Target, bacterial adenylate kinase: MRILFLGPQGSGKGTQAKKLHDKTGLPHLSSGDLLRQAVADGTPAGKRAKQYMEAGKLVPDDVLIAMFGERLPKPEYNGGYILDGFPRNLAQAKALDVLLSHLNQPLTHVLNLTIDDGVAMERMTGRRICSNKSCGAIYHIKTAPPKHDAICDLCGSVLMQRSDDTPEACRERLKIYHDETEPLVSYYQAKHILHVVDANADPETVFAKIAEALKLEKMSAK

Starting design, a 65-residue minibinder: RTEEDVIRVGYEIFMELSDRERERIRDDDLNDDILLRIGRRLRREFPEFSEDELARIERELYFRI

The two are predicted to dock like this:
């Protein structure tokens, strides 16, 4: 299975991608981790990316696609994978499909995690992050509260709201998703690989819907 | 200082995160949490840039990280 997660900020796609990795053993690829690793390993695409970064230039899409082209042929991906964070717009989605067609490795499932904008807003604005940079634990004042108000359960440091978790900032990020990323839904729906997953529920309920959509009943760990 | 300096420092911040730090910044959108850290540090580092300029650069990095 070759799976792509779509969803706005606050939809839980990162959490669900991790749960799916834990259940299936499919490797989880995020574009950010791929970029960091390609640069660290000094691959041909990683060297190109490093030159852009050091020059203060945005790494172009063809370099990002080249990084996938270096990684995906490796044997560890022969059984499939879980993509998160790329593509984020239609141009990237089309470029990725060209690459995957050349590899004979088309995406098999696109999971569109849908939430109400109000629920996304609540999830983002209710987030609290441990102020200890070495800890980084994440809480939610309503759905995953700390044991003691404003205190991290793991290290005892003060919890803080992210500066970008204000209502104004969250509305702007949702607008970017609706304008740039949401068009991918129609694209993948036309390819008959889109699965709509209602993400307005708790993470375990959402994962059960994902498992049902992927038909993961009684699937053995590798 | 120029927009290229802001982008370069943005990528430097992105590359500084350890594997352990990335694992601890687990939430619904891992890349957005990384972008938040980059955004806060860029605002401290480049106070001469307007909020509109910094927000635009952060958005561009979001599509490339």
């Amino acid at each position: 299975m070759r799976i792509l997660f779509l969803g706005p900020q606050g939809s839980g796609k990162g959490t669900q991608a991790k749960k799916l990795h834990d259940k299936t053993g499919l490797p989880h690829l995020s574009s950010g981790d791929l970029l960091r690793q390609a640069v660290a390993d000094g691959t041909p695409a990683g060297k190109r990316a490093k030159q852009y970064m050091e020059a203060g230039k945005l790494v172009p899409d063809d370099v990002l696609i080249a990084m996938f082209g270096e990684r995906l042929p490796k044997p560890e991906y022969n059984g499939g994978y879980i993509l998160d964070g790329f593509p984020r717009n239609l141009a990237q989605a089309k470029a990725l499909d060209v690459l995957l067609s050349h590899l004979n490795q088309p995406l098999t499932h696109v999971l569109n995690l849908t939430i109400d904008d109000g629920v996304a807003m609540e999830r983002m604005t209710g987030r609290r992050i441990c102020s200890n940079k070495s800890c980084g634990a994440i809480y939610h004042i309503k759905t995953a509260p700390p044991k003691h108000d404003a205190i991290c359960d793991l290290c005892g440091s003060v919890l803080m709201q992210r500066s970008d978790d204000t209502p104004e900032a969250c509305r702007e990020r949702l607008k970017i998703y609706h304008d740039e990323t949401e068009p991918l839904v129609s694209y993948y729906q036309a390819k008959h690989i889109l699965h709509v997953v209602d993400a307005n529920a708790d993470p375990e309920t959402v994962f059960a819907k994902i498992a049902e959509a992927l038909k993961l009943e009684k699937m053995s760990a590798k | 200082r120029t927009e290229e300096d802001v982008i370069r420092v943005g990528y430097e911040i992105f590359m500084e995160l350890s594997d352990r730090e990335r694992e601890r910044i687990r939430d619904d959108d891992l890349n957005d949490d990384i972008l938040l850290r980059i955004g806060r540090r860029l605002r401290r580092e480049f106070p001469e840039f307007s909020e509109d300029e910094l927000a635009r650069i952060e958005r561009e990095l979001y599509f490339r990280i």

The site has a largely nonpolar patch and a charged region. Helix 1 of the binder lays Ile7, Tyr11, Phe14 and Met15 across target Leu35, Val39, Met53, Leu58 and Val59. An acidic stretch, Asp27 to Asp33, meets the target's glycine-rich loop around Lys13, along with target Arg127 and Arg162. Helix 4 reaches target Leu58, Arg88 and Ile176. Below, residues belong to the binder unless marked as the target's.

All structures, and all judgments of whether a change strengthens, weakens or maintains binding, are computed rather than measured.

Checked in silico, the mutant combining p.Asp29Glu, p.Ile34Tyr and p.Tyr62Glu looks on a par with the starting design. Asp29 forms a salt bridge with target Lys13 and a hydrogen bond to the backbone of target Gly10, whereas the longer Glu29 only rests against target Gly12. Tyr34 grazes target Gly32. Glu62 loses the ring's packing against target Arg88 but keeps the main-chain hydrogen bond. The contacts do not explain why these losses are tolerated, and the starting design is retained.

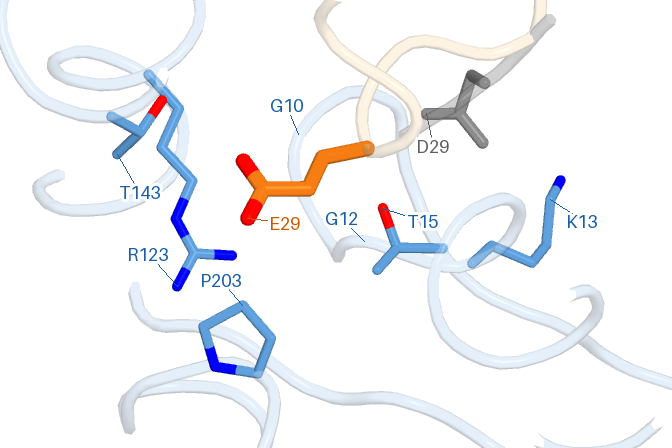
The p.Asp29Glu change near target Gly10, Gly12 and Lys13, with the old binder laid onto the new pose (old side chain gray, new one orange, target residues blue). In every panel, a dashed line is a polar contact in that particular model; only those that persist from model to model count as bonds in the text.

In the p.Glu4Asp and p.Ile34Leu mutant, the binder's predicted hold on the target is essentially unchanged. Asp4, in helix 1, stays against target Gly56 and adds a salt bridge to target Lys57, while Leu34, like isoleucine, makes no lasting contact. Asp28 gains salt bridges to target Arg127 and Arg162 but loses its backbone bond to target Gly14, so gains and losses may cancel. Neither change is kept.

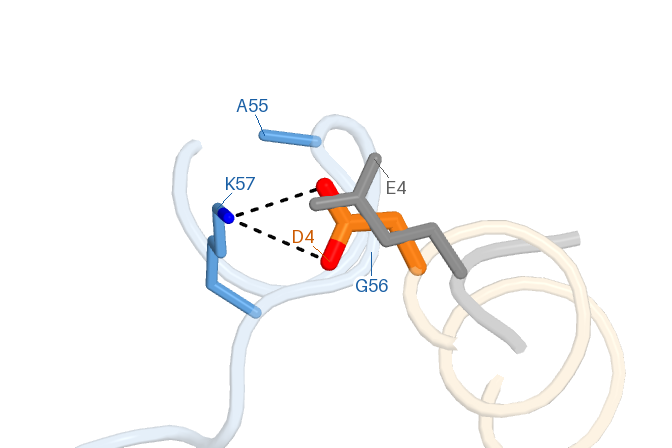
The p.Glu4Asp change beside target Ala55, Gly56 and Lys57.

Relative to the best design so far, p.Ile7Tyr with p.Glu60Phe is predicted to disfavor complex formation. Ile7 spans target Gly56, Lys57 and Leu58, but tyrosine misses the lysine. In helix 4, Phe60 touches target Leu58 as glutamate does, while neighboring Leu61 loses that contact. Two new rings may crowd this leucine, outweighing a new hydrogen bond from Arg64 to target Val59. The pair is discarded.

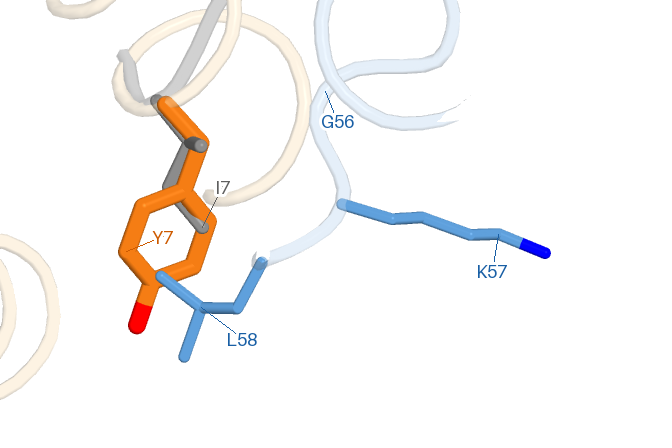
The p.Ile7Tyr change beside target Gly56, Lys57 and Leu58.

Evaluated in silico, the combination of p.Asp27Gly, p.Asp32Glu and p.Leu36Ala looks like an upgrade. Glycine at loop position 27 gives up salt bridges to target Arg127 and Arg162. In helix 3, Glu32 and Ala36 keep their respective contacts with target Gln9 and Asp164, and Arg40 gains a salt bridge to that aspartate. The smaller alanine may let the helix settle closer, and glycine may relax the loop, but their contributions cannot be separated. All three are carried forward.

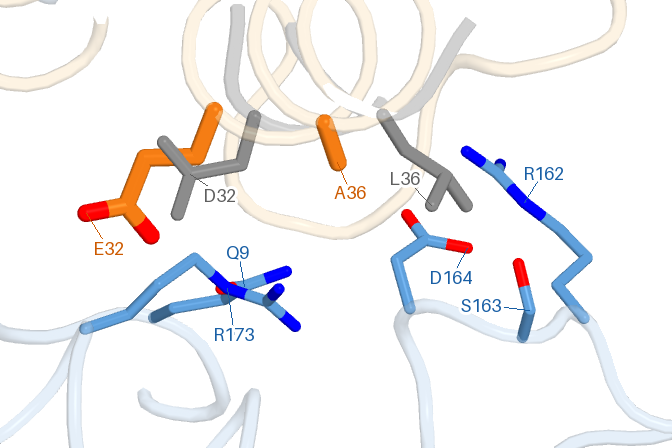
The p.Asp32Glu and p.Leu36Ala changes near target Gln9, Arg162 and Asp164.

In the mutant bearing p.Arg8Asp, p.Leu17Tyr and p.Arg24Asp, the modelled hold on the target is far weaker. Arg8 lies against target Glu54, which the short, like-charged Asp8 only brushes. Tyr17 lacks the backbone hydrogen bond that Leu17 makes to target Arg36. In helix 2, Arg24 bonds to the backbone of target Lys133 and Ser134, but an aspartate side chain cannot donate such bonds. Any of these losses could contribute, and the mutant is dropped.

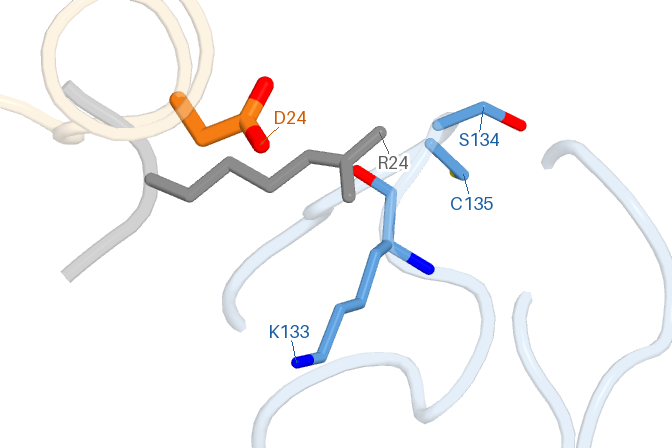
The p.Arg24Asp change near target Lys133, Ser134 and Cys135.

Compared with the best design so far, p.Met15Trp, p.Glu16Leu and p.Asp28Asn together seem to disfavor the modelled complex. Trp15 still meets target Arg36 and Val39, but exchanges target Met53 for target Ala40 and loses a backbone bond to the arginine. Position 16 goes from marginal contact to none. Asn28 adds contacts with target Thr15, while Asp29 and Asp33 let go of target Gln9. The indole may be too bulky, or the loop may miss its charge. None of the changes is retained.

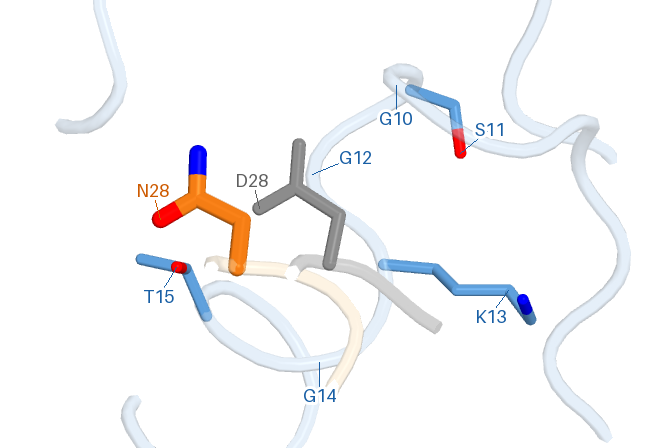
The p.Asp28Asn change against the target segment from Gly10 to Thr15.

Checked in silico, the set p.Glu4Tyr, p.Glu16Met and p.Ile65Gln looks like a major downgrade. Beforehand, Glu4 touches target Gly56, Glu16 skims target Arg36, and the backbone of terminal Ile65 bonds to target Ser31 and Arg88. The mutant cannot be placed reliably on the target, so contacts offer no explanation, and it is set aside.

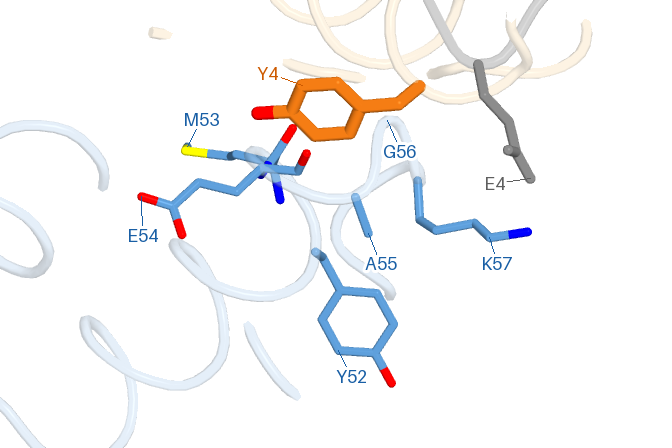
The p.Glu4Tyr change near target Glu54, Gly56 and Lys57, with the mutant laid onto the earlier design's pose.

In the p.Ile25Phe and p.Leu35Ile mutant, the binder's predicted hold is stronger. Ile25, in helix 2, has no persistent partner, whereas the longer phenylalanine reaches target Ile138 on a strand. This nonpolar contact plausibly helps, even as Arg59 loses its salt bridge to target Glu180. Position 35 stays off the interface, though it could act through the binder's own packing. Both changes are carried forward.

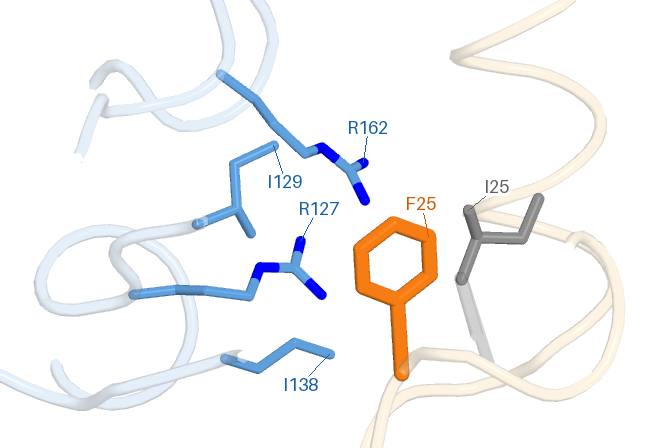
The p.Ile25Phe change near target Arg127, Ile129 and Ile138, with the old binder laid onto the new pose.

Relative to this new best design, p.Met15Phe with p.Asn31Glu is predicted to leave complex formation largely unaffected. Phe15 preserves methionine's packing against target Arg36, Val39 and Met53 and adds target Leu35. In helix 3, Glu31 trades asparagine's contacts with target Arg88 for a hydrogen bond to target Ser30. Gains and losses elsewhere may also balance, and the mutant is not adopted.

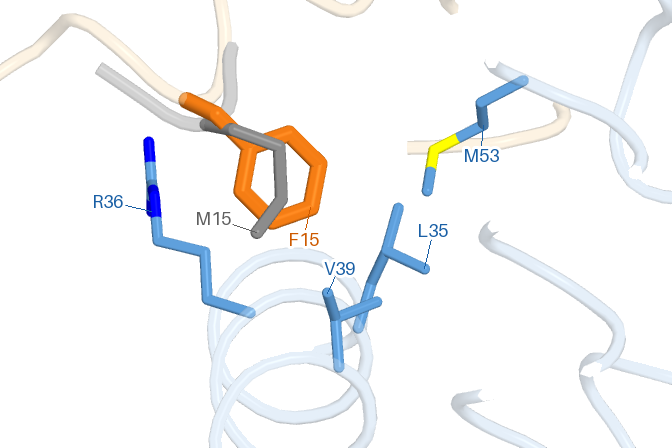
The p.Met15Phe change among target Leu35, Arg36, Val39 and Met53.

Assessed in silico, p.Met15Phe and p.Asn31Glu joined by p.Glu60Leu look neutral. Positions 15 and 31 behave as in the preceding mutant, and Leu60 leans on target Leu58 just as glutamate does. The carbon stem of glutamate may already supply what this contact needs. The best design so far stands.

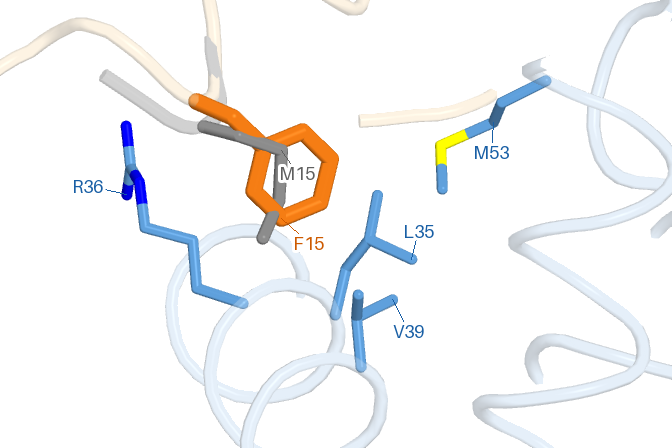
The p.Met15Phe change in this triple mutant, with target Leu35, Arg36, Val39 and Met53.

In the mutant carrying p.Asn31Glu, p.Arg37Glu and p.Arg64Ser, the computed hold on the target is stronger. Glu31 again bonds to target Ser30, but now also forms a salt bridge with target Arg88, despite lying near target Asp33. Position 37 makes no stable contact in either form. Ser64 stays against target Leu58 and gives up arginine's salt bridge to target Asp61. Because Glu31 brings no net gain in the two preceding mutants, any benefit from it seems to depend on context; removing two arginines may suit this arginine-rich site. All three changes are carried forward.

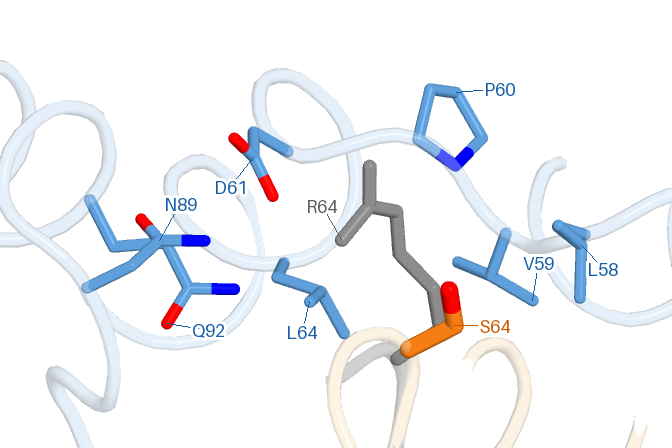
The p.Arg64Ser change near target Leu58, Val59 and Asp61.

Against the best design so far, p.Ala36Arg with p.Ile65Glu is predicted to strongly disfavor complex formation. Ala36 simply touches target Asp164. Arginine forms a salt bridge there but brings positive charge close to target Arg127, Arg162 and Arg173. Glu65 loses the backbone bond to target Ser31 and approaches target Glu180. Salt bridges to target Lys13 and Arg88 also disappear, suggesting that repulsion at one or both positions disturbs the wider interface. The pair is discarded.

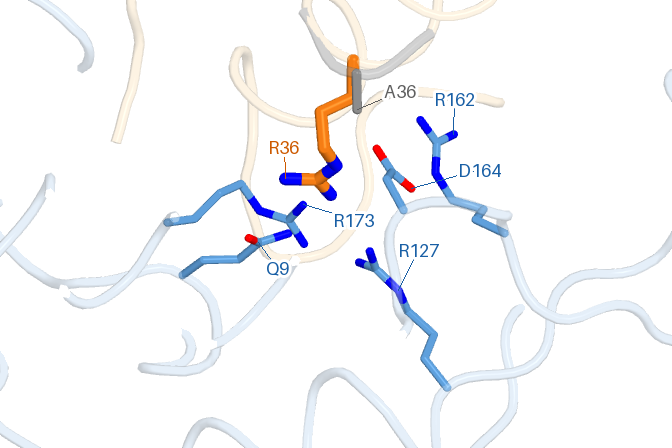
The p.Ala36Arg change among target Arg127, Arg162, Asp164 and Arg173.

Checked in silico, p.Glu53Gln with p.Glu60Leu looks like an even trade. Position 53, in helix 4, remains off the interface, and Leu60 again preserves the contact with target Leu58. Neither charge appears essential, and neither change is kept.

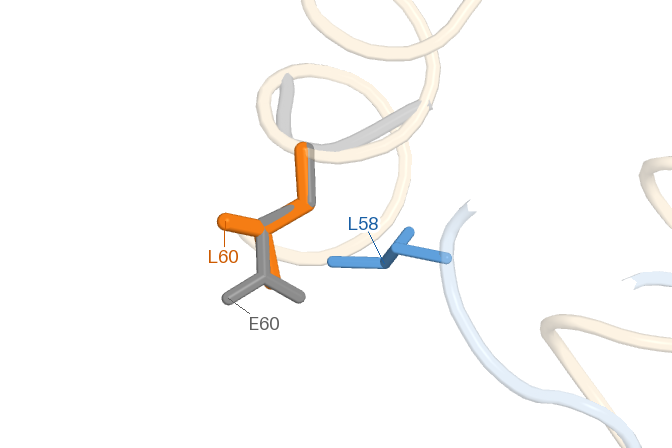
The p.Glu60Leu change beside target Leu58.

In the p.Met15Phe and p.Ser18Met mutant, the expected hold on the target is about the same. Phe15 has the same partners as methionine. Unlike serine, Met18 reaches from its loop to target Asp33 and Arg36, and Asp19 pairs with that arginine. Phe14 and Arg22 lose contact with it, however, so the arginine may merely be switching partners. The best design so far is retained.

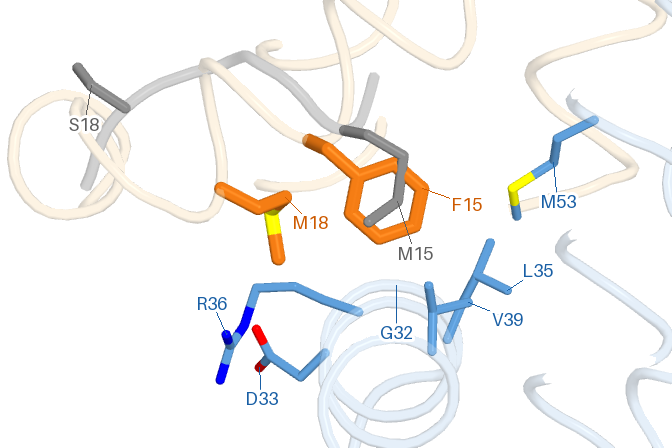
The p.Met15Phe and p.Ser18Met changes near target Asp33, Arg36, Val39 and Met53.

Relative to the best design so far, p.Met15Glu, p.Leu61Glu and p.Tyr62Gln together seem to sharply disfavor the modelled complex. Glu15 gains a salt bridge to target Lys50 and still touches target Met53, but leaves target Arg36 and Val39. Glu61 puts a charge where leucine meets target Leu58, and Gln62 keeps only the backbone bond to target Arg88. Salt bridges to target Lys13 and Arg88 are lost too. Since an earlier mutant tolerates losing the Tyr62 ring, carboxylates on nonpolar surfaces are the likelier cause. The mutant is dropped.

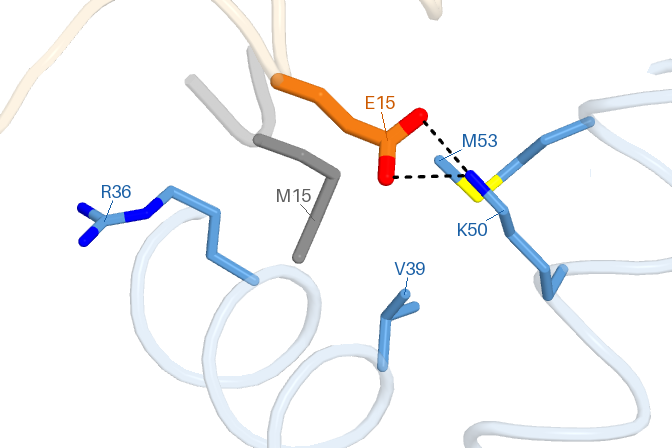
The p.Met15Glu change near target Arg36, Val39, Lys50 and Met53.

Evaluated in silico, the combination of p.Met15Phe, p.Ser18Met and p.Glu60Leu looks neutral. Positions 15 and 60 keep their partners, and Met18 and Asp19 again replace Phe14 and Arg22 around target Arg36. Ile65 gains a backbone bond to target Gly32, while Arg26 loses its salt bridge to target Asp33. These exchanges apparently offset one another, and the changes are not kept.

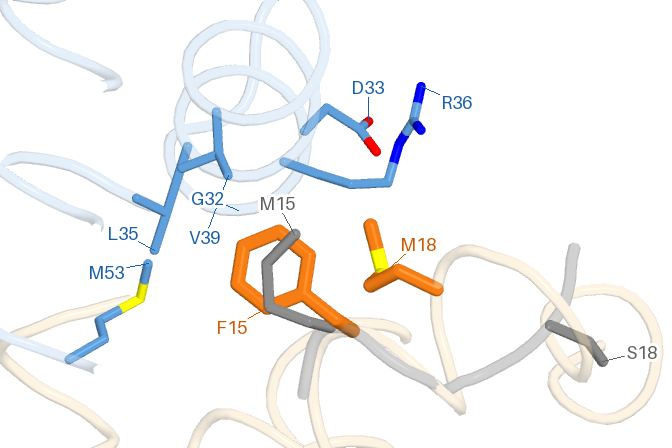
The p.Met15Phe and p.Ser18Met changes in this triple mutant, with target Asp33, Arg36, Val39 and Met53.

The best design overall carries p.Ile25Phe, p.Asp27Gly, p.Asn31Glu, p.Asp32Glu, p.Leu35Ile, p.Leu36Ala, p.Arg37Glu and p.Arg64Ser. It is predicted to be far better than the starting design, and its interface is modelled with confidence.

Final design: RTEEDVIRVGYEIFMELSDRERERFRGDDLEEDIIAEIGRRLRREFPEFSEDELARIERELYFSI

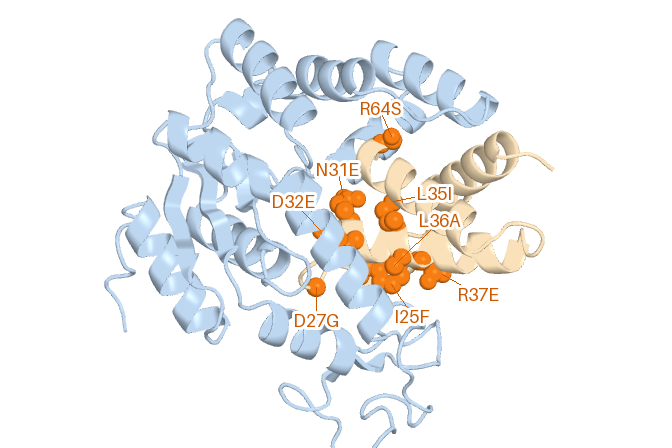
The final complex, with the target pale blue, the binder pale orange and side chains that differ from the start as orange spheres.

Against this target, the predictions favor nonpolar or aromatic side chains at positions 7, 11, 14, 15 and 61, covering the patch around target Val39, Met53 and Leu58. Position 15 accepts methionine or phenylalanine, and position 60 glutamate or leucine. In the charged region they favor acids: Asp28 at the glycine-rich loop, Asp29 and Glu32 at target Lys13, Glu31 at target Arg88, and Asp33 at target Arg127 and Arg162. A small Ala36 and a basic Arg40 meet target Asp164, while Tyr62 and Phe63 lie against target Arg88 and, with Ile65, supply backbone hydrogen bonds. Phe25 belongs to a favorable pair of changes, although its contact with target Ile138 does not persist in the final model.

The predictions argue against acids at positions 8, 15, 24 and 61, tryptophan at 15, rings at both 7 and 60, arginine at 36, and polar replacements for Ile65. Each caution is an inference from mutants with several changes. A new salt bridge is no assurance of better predicted binding when it comes with lost packing or nearby like charges.